Mutating an antibody Fv against the YcgL domain protein IL1825

The target, YcgL domain-containing protein IL1825 from Idiomarina loihiensis: MLCDVYRSSKKADTYLYLPHGNEFTDVPDVLLGQFGRAEKVLTINLANREQLARLTVEKLQQHLHNDGFYLQLPPKREELQVNVNK

The starting antibody Fv: VH: EVQLVQSGAEVKKPGASVKVSCKASGYDITNSFMHWVRQAPGQGLEWIGGILPVIGFRVYRRKFQGRVTMTADTSTSTVYMELSSLRSEDTAVYYCARLGYTGRYAVWGQGTLVTVSS VL: DVQVTQSPSSLSASVGDRVTITCRSSQSVYYSNGKYSLSWYLHKPGKAPQLLIYEISKRASGVPDRFSGSGSGTDFTLTISSLQPEDFATYYCMQRYGSRLTFGQGTKVEIK

This is the structural model for those sequences.
């Protein structure tokens, strides 16, 4: 399965994942309004991977299969901590 | 296969509130547009409102505005609908549903009977 | 608010009959950019609604070919080409306008 990745023009570090060749028709208008202009930045072949930077390929496929898209927000402050706790 | 499992039947008195839960089995609802629909006895399906958790968006049918609150707990993949100031006319089966924006990805819960009686 | 009206409210039919149900919206649902959708649902007592048709004419996964949808503007049709015993149910059209949904009042298909 191929997956297209788009970067938000309005929100930093915010990405929208769609099945390759899919239109934005499955993406709610209110979400697209907050996302702004979508700039395609990558196409990923999911067939040869098990892990992406922030989620498994299996979880991404669940979102794409069940919702038709996946919106990745910036990491929360806790996820970015770089102290002795990890 | 995604399943939506709702909380059990409720019996309430007029003026009370009811909170119905809807849990997605093995599925993260953060990016799902989740809706609530009811059917009163002898009536058709009636949309109540919806929630899109990832952006905190809520929309309610105007008839229910002021009486309904929809919330989500994404850590447990559960959405909630709370209806206050109950009346006998609120007796209905309440359904949660994941409805994709085009309708393509529809999944419905089993329904929750809420009975409002004196 | 968008209003959606179905016709007829009920009908009686036999197995094998061709059944046609219409749905009329108070506002146009046709769009060139994919913003509005019209869906058809089947609902039986004691069961959750089942999606039949989305985006006016697209069959949902696992829905038999005997179900078809058509229409444009404000007028839409669900057709069952050869009614089967499991098709006796109440049918609803559902219009999406923005983030808001509206169901038609329903059409009950009964065995003759």
């Amino acid at each position: 399965m191929l997956c297209d990745v788009y970067r938000s023009s309005k929100k930093a570090d915010t990405y929208l994942y769609l099945p390759h060749g899919n239109e934005f028709t499955d993406v709610p208008d209110v979400l697209l309004g907050q996302f702004g202009r979508a700039e395609k930045v990558l196409t990923i072949n999911l067939a040869n991977r098990e892990q992406l930077a922030r989620l498994t390929v299996e979880k991404l496929q669940q979102h794409l299969h069940n919702d038709g898209f996946y919106l990745q927000l910036p990491p929360k402050r806790e996820e970015l901590q770089v102290n002795v706790n990890k | 296969e995604v399943q939506l499992v709702q909380s059990g039947a409720e019996v309430k008195k007029p003026g009370a509130s009811v909170k119905v839960s809807c849990k997605a089995s093995g599925y993260d609802i953060t990016n799902s547009f989740m809706h609530w629909v009811r059917q009163a006895p002898g009536q058709g399906l009636e949309w109540i409102g919806g929630i899109l958790p990832v952006i905190g968006f809520r929309v309610y049918r105007r008839k229910f505005q002021g009486r309904v609150t929809m919330t989500a707990d994404t850590s447990t993949s559960t959405v909630y609908m709370e209806l206050s100031s109950l009346r006998s006319e609120d007796t209905a089966v309440y359904y949660c549903a994941r409805l994709g924006y085009t309708g393509r990805y529809a999944v419905w819960g089993q329904g929750t009977l809420v009975t409002v009686s004196s | 608010d968008v209003q959606v009206t179905q016709s007829p409210s009920s009908l009686s039919a036999s197995v094998g009959d061709r059944v046609t149900i219409t749905c009329r919206s108070s506002q146009s649902v046709y769009y060139s950019n994919g913003k509005y959708s019209l869906s058809w649902y089947l609902h039986k007592p004691g069961k959750a609604p089942q999606l039949l048709i989305y985006e006016i004419s697209k069959r949902a996964s696992g829905v038999p070919d005997r179900f078809s949808g058509s229409g444009s503007g404000t007028d839409f049709t669900l057709t069952i080409s050869s009614l089967q015993p499991e098709d006796f149910a109440t049918y609803y059209c559902m219009q999406r306008y923005g983030s808001r949904l509206t169901f038609g009042q329903g059409t009950k298909v009964e065995i003759k």

Binder residues are marked HC (heavy chain) or LC (light chain) and numbered sequentially along each chain; unmarked residues belong to the target. All structures and binding effects here were inferred by computation, not observed in experiments.

At the start, the heavy chain dominated the site. CDR-H2 laid nonpolar side chains against the target's Pro28, Val30, Leu31, Leu71 and Leu73. CDR-H1 hydrogen-bonded to Asp67 and the Leu71 backbone, while CDR-H3 met the loop from Thr25 to Pro28 and the helical residues His65 and Asn66. Each candidate was made from, and compared with, the best design so far, called the parent.

1. Applied to the parent, asparagine in place of HC Tyr101 was predicted to be about neutral for binding. In CDR-H3, the tyrosine had rested against Asp26, Val27 and Pro28. In a shifted pose, asparagine kept the Asp26 contact and hydrogen-bonded to the backbone of Thr25 and Val27. Polar bonds to this loop apparently made up for the missing ring. The parent was retained.

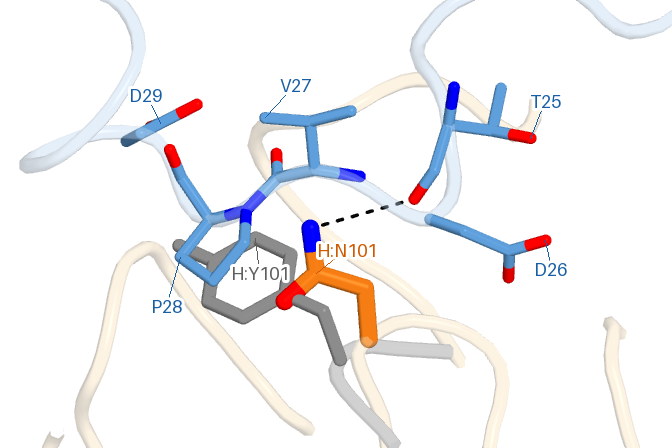
Asparagine (orange) in place of HC Tyr101 (gray), with target residues Thr25 to Asp29 in blue. Dashes in these pictures mark polar contacts in a single prediction; the discussion ignores those that don't recur across predictions.

2. Tryptophan in place of LC Ser99 came out worse than the parent in the predictions. The CDR-L3 serine had only grazed Val30, whereas the indole lay against Pro28. The binder shifted, gaining CDR-H1 hydrogen bonds but parting HC Phe33 from Pro28 and HC Tyr105 from His65. The bulky ring may have displaced more useful packing than it supplied, and it was dropped.

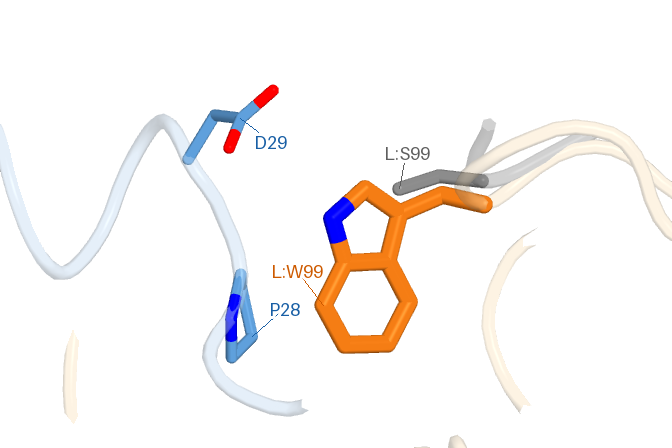
Tryptophan in place of LC Ser99 near Pro28 and Asp29, with the old binder overlaid on the new pose.

3. With phenylalanine in place of LC Leu38, modelled binding appeared diminished. Neither side chain at this CDR-L1 position made lasting contact with the target. The pose moved, and HC Asp28 even gained a salt bridge to Lys59, so the contacts did not explain the loss. Leucine stayed.

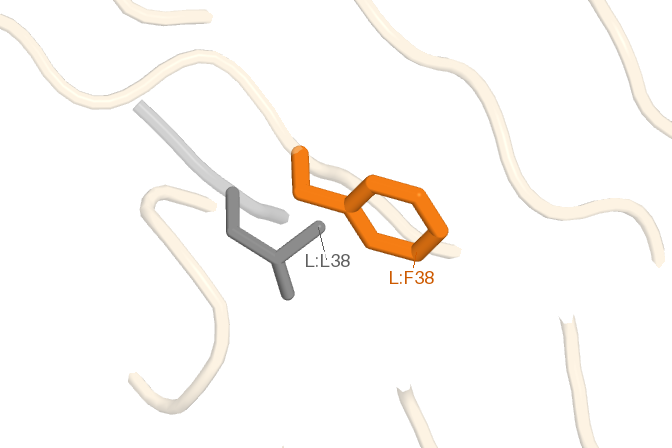
Phenylalanine in place of LC Leu38, with no target residue near enough to draw.

4. Predicted affinity decreased with histidine in place of HC Tyr105. This CDR-H3 tyrosine had leaned on His65, but the smaller, more polar imidazole merely brushed Asn66. The binder resettled, adding light-chain contacts while HC Asn31 left Tyr70. The larger ring may have helped to seat the heavy chain, and it was kept.

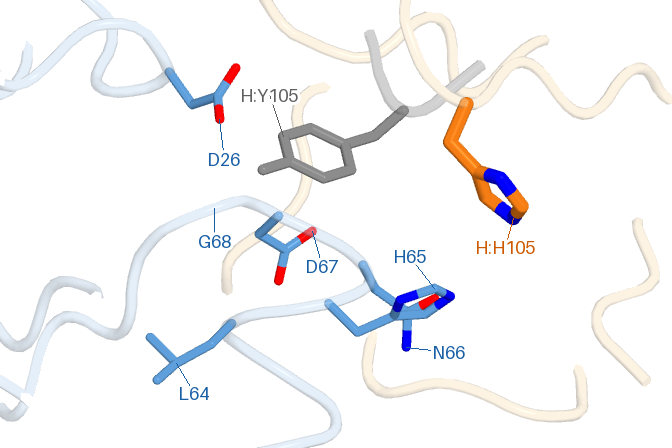
Histidine in place of HC Tyr105, with Asp26 and Leu64 to Gly68.

5. Were phenylalanine put in place of HC Tyr101, recognition of the target was expected to continue much as before. The ring still covered Asp26, Val27 and Pro28 and, in a shifted pose, reached Asp29, so the hydroxyl seemed dispensable. Elsewhere, LC Lys35 gained a salt bridge to Glu23 and HC Tyr105 left His65. The parent stood.

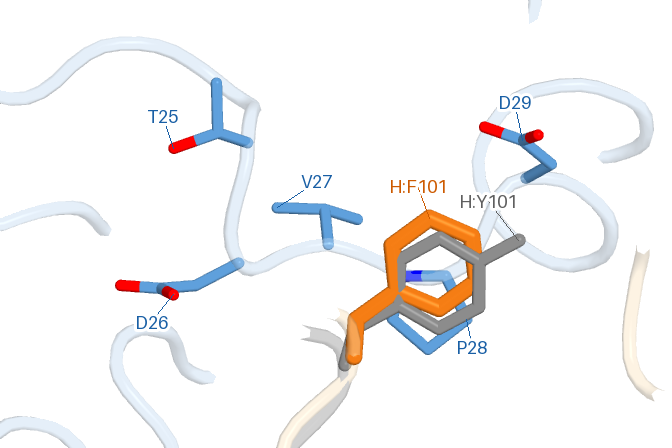
Phenylalanine in place of HC Tyr101, beside Thr25 to Asp29.

6. Judged against the parent, the candidate with leucine in place of HC Tyr105 had a looser predicted hold. Leucine lost His65 without finding another partner, and the altered pose brought HC Glu1 near the like-charged Glu58. Candidates 1 and 5 had lost the His65 contact without penalty, so tyrosine perhaps mattered more for shaping CDR-H3 than for that contact alone. It was again retained.

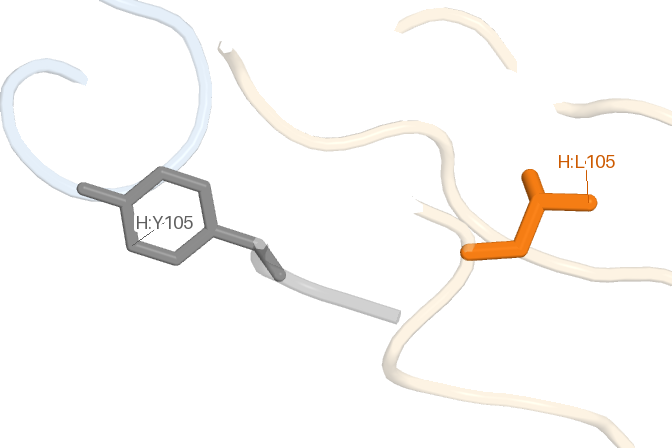
Leucine in place of HC Tyr105, with the old binder overlaid on the new pose and no target residue within drawing range.

7. Applied together, serine in place of HC Thr102 and aspartate in place of LC Ser99 were predicted to favor binding. Serine, lacking threonine's methyl group, stopped packing against Asp26 but kept the hydrogen bond to it and the contact with Thr25. Aspartate settled against Val30, which the old serine had only skimmed. The pose shifted, and HC Tyr105 left His65. Neither mutation could be credited alone, and both passed into the new parent.

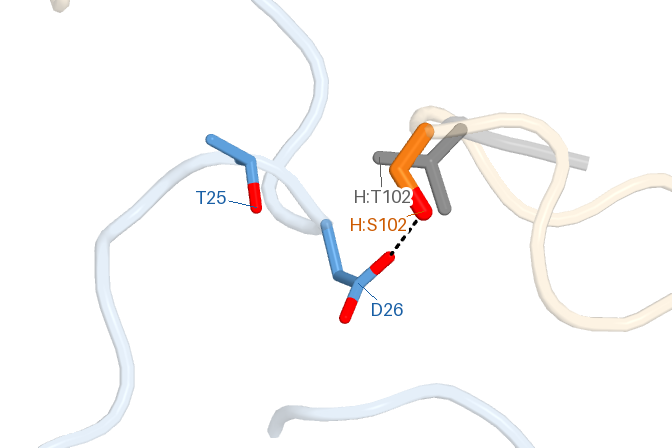
Serine in place of HC Thr102, beside Thr25 and Asp26.

8. Arginine in place of LC Lys35 was computed to be roughly equivalent to the parent. In CDR-L1, either side chain formed a salt bridge with Glu23 and touched Thr25, suggesting that the two cations did the same job. Polar gains by HC Asp28 and HC Tyr105 came alongside lost CDR-H2 packing. Lysine stayed.

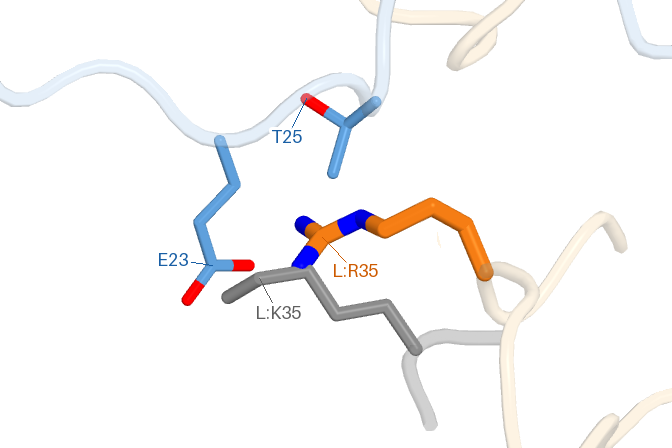
Arginine in place of LC Lys35, beside Glu23 and Thr25.

9. With histidine in place of HC Ile55, modelled binding appeared greatly diminished. The CDR-H2 isoleucine had fitted against Val30, Leu31 and Gln34. Histidine kept Leu31 and hydrogen-bonded to Gln34 but gave up Val30, and HC Ser32 lost its bond to Asp67. A flat, polar ring was probably a poor substitute for a branched hydrocarbon on this hydrophobic patch, despite new contacts elsewhere. The mutation was discarded.

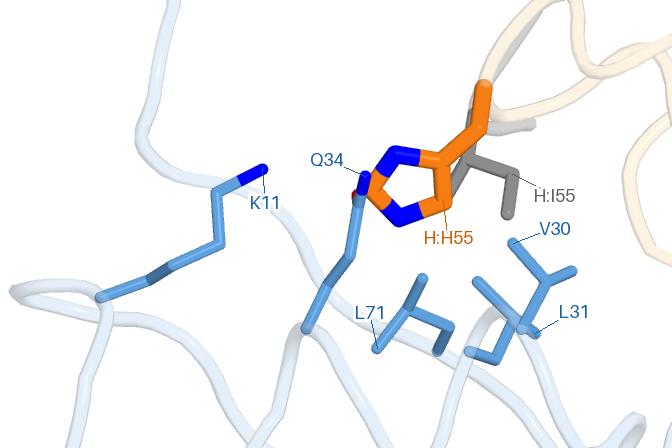
Histidine in place of HC Ile55, with Lys11, Val30, Leu31, Gln34 and Leu71.

10. Predicted affinity was roughly maintained with glycine in place of LC Asn33. The CDR-L1 asparagine had scarcely reached Phe24, and glycine made no lasting contact, so there was presumably little to lose. Other contacts came and went without clear net effect, and the parent was kept.

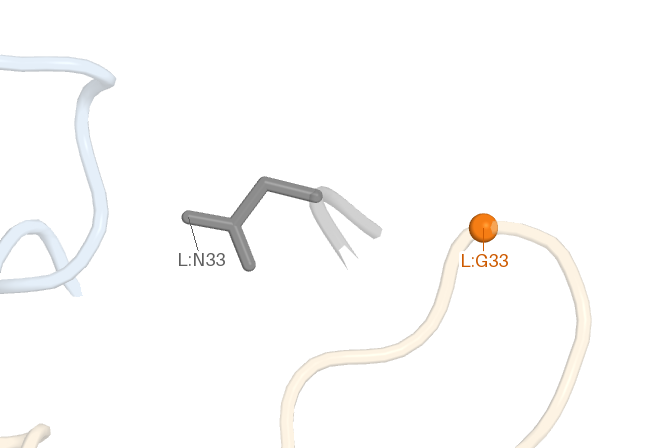
Glycine in place of LC Asn33, with the old binder overlaid on the new pose and no target residue close enough to show.

11. Were phenylalanine put in place of HC Tyr101 in this newer parent, recognition was again expected to remain about the same. Here the tyrosine had hydrogen-bonded to the side chain and backbone of Asp29. Phenylalanine lost those bonds and lay against only Thr25 and Asp26. New CDR-H1 contacts with Gln62 and His63 in the shifted pose may have compensated. The mutation was not adopted.

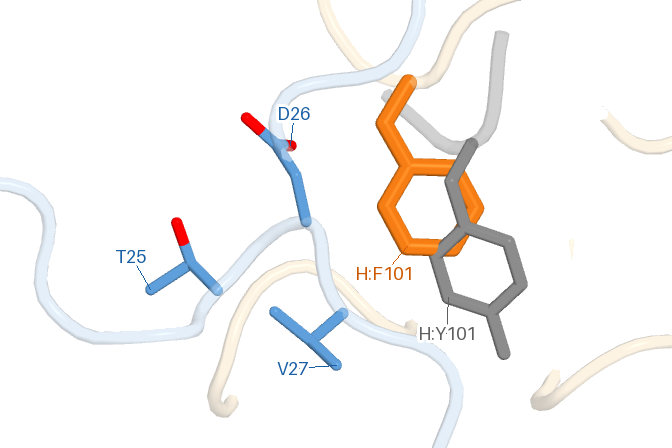
Phenylalanine in place of HC Tyr101 near Thr25 to Val27, with the old binder overlaid on the new pose.

12. Judged against the parent, the candidate with arginine in place of HC Gly100 had a firmer predicted hold. Glycine had offered the target no stable contact. Arginine reached out from CDR-H3 to lie against Asp26 and Asp67, forming a salt bridge with Asp26 and a hydrogen bond to the His65 backbone. A long cation apparently suited this unused acidic space, and no existing contact was sacrificed. This candidate became the parent.

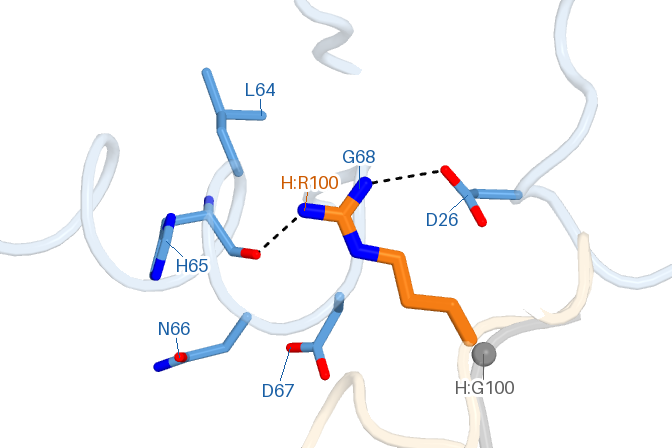
Arginine in place of HC Gly100, with Asp26 and Leu64 to Gly68.

13. Applied to that parent, tyrosine in place of LC Ser32 was about neutral for predicted binding. Serine had not engaged the target, whereas the ring met Phe24 and Leu32, and its CDR-L1 neighbours gained hydrogen bonds to the backbone of Glu23 and Thr25. The contacts did not explain why this larger interface brought no benefit. Serine stayed.

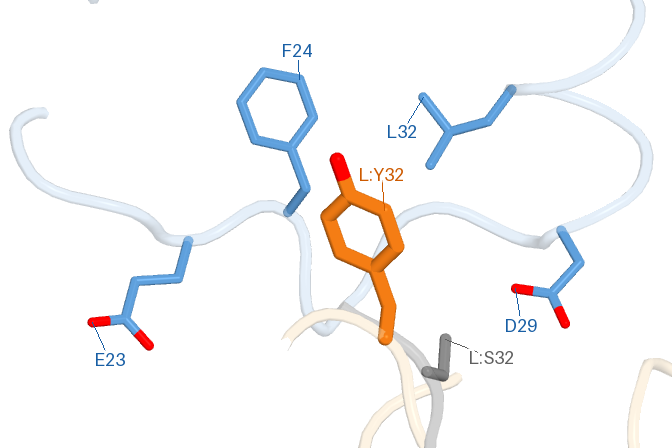
Tyrosine in place of LC Ser32, with the target's Glu23, Phe24, Asp29 and Leu32.

14. Isoleucine in place of LC Asp99 came out worse than the parent in the predictions. Although hydrophobic, isoleucine did not keep aspartate's contact with Val30. HC Tyr101 also lost its hydrogen bonds to Asp29, and HC Arg100 its packing against Asp26. Together with candidate 2, this suggested that a small polar residue here helped the nearby heavy-chain contacts to form. Aspartate was retained.

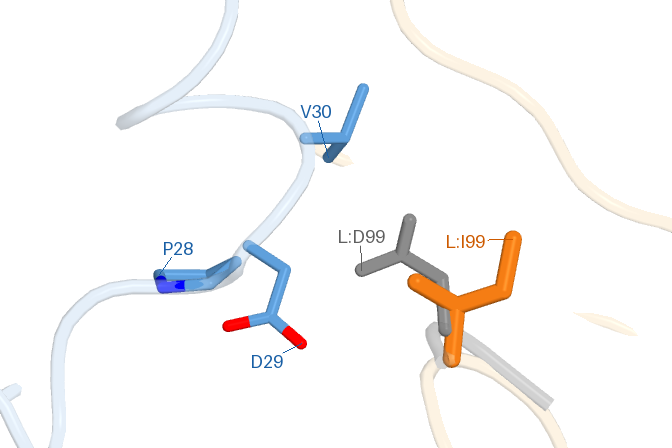
Isoleucine in place of LC Asp99, near Pro28, Asp29 and Val30.

15. With lysine in place of HC Tyr101, modelled binding appeared enhanced. The tyrosine had stretched along Asp26 to Asp29, hydrogen-bonding to the latter. Lysine formed a salt bridge with Asp29, bonded to the Val27 backbone, and used its own backbone to bond to Asp26. CDR-L1 picked up Thr25 as HC Ser102 released it. Since uncharged replacements had made little difference in earlier parents, the positive charge was the likely advantage. Lysine was carried forward.

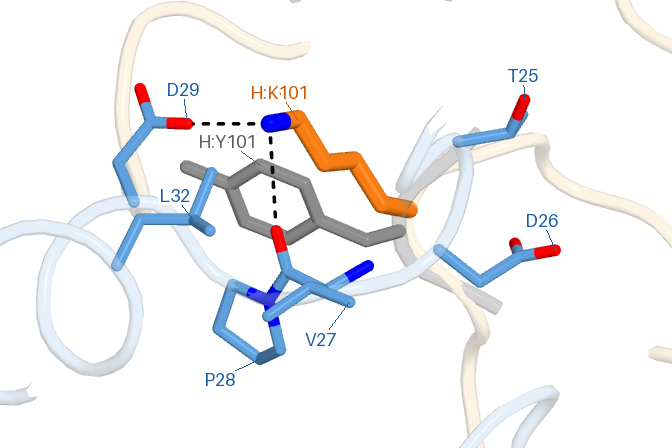
Lysine in place of HC Tyr101, with Thr25 to Asp29 and Leu32.

16. With tyrosine in place of HC Phe57 and arginine in place of LC Lys35, predicted affinity was approximately maintained. The CDR-H2 ring sat on Val30 with or without a hydroxyl. Arginine touched Thr25, whereas the lysine had no stable partner in this parent, but LC Tyr31 left Thr25 and HC Tyr27 lost its bond to Asp67. The pair seemed mostly to redistribute contacts and was not kept.

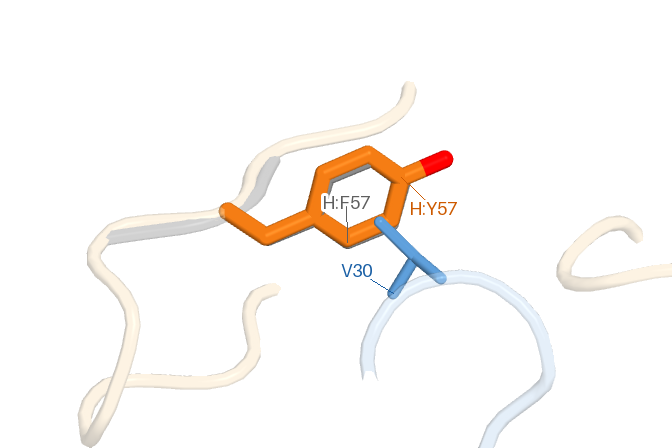
Tyrosine in place of HC Phe57, beside Val30.

The best design overall was candidate 15, which carried HC Arg100, HC Lys101, HC Ser102 and LC Asp99. It was predicted to bind far better than the starting Fv, and its interface was modelled with confidence.

Its sequence: VH: EVQLVQSGAEVKKPGASVKVSCKASGYDITNSFMHWVRQAPGQGLEWIGGILPVIGFRVYRRKFQGRVTMTADTSTSTVYMELSSLRSEDTAVYYCARLRKSGRYAVWGQGTLVTVSS VL: DVQVTQSPSSLSASVGDRVTITCRSSQSVYYSNGKYSLSWYLHKPGKAPQLLIYEISKRASGVPDRFSGSGSGTDFTLTISSLQPEDFATYYCMQRYGDRLTFGQGTKVEIK

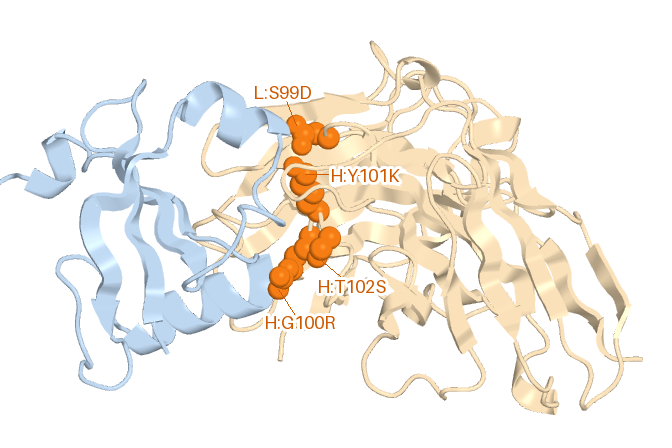
The whole final complex, with the target in pale blue, the binder in pale orange and the mutated side chains as orange spheres.

Against this target, the predictions favored positive charge in CDR-H3, facing the acidic residues: arginine at HC 100 for Asp26 and Asp67, and lysine at HC 101 for Asp29. Beside them, a small hydroxyl side chain at HC 102 bonded to Asp26. Serine there and aspartate at LC 99 were favored as a pair, even though the aspartate ended up near the like-charged Asp29.

The predictions also favored a nonpolar CDR-H2 surface, above all HC Ile55 against Val30 and Leu31. HC Phe33, HC Leu52, HC Val54 and an aromatic ring at HC 57 completed the hydrophobic contact. HC Tyr27, HC Asn31, HC Ser32 and HC Arg98 supplied hydrogen bonds around Asn66, Asp67 and Leu71, though their importance was never tested by mutation.

The changes to avoid, on these predictions, were histidine at HC 55, histidine or leucine in place of HC Tyr105, bulky hydrophobic residues at LC 99, and phenylalanine at LC 38. Extra CDR-L1 contact brought no clear benefit; the clearest gains from single mutations came from matching the target's charge while leaving its hydrophobic patch covered.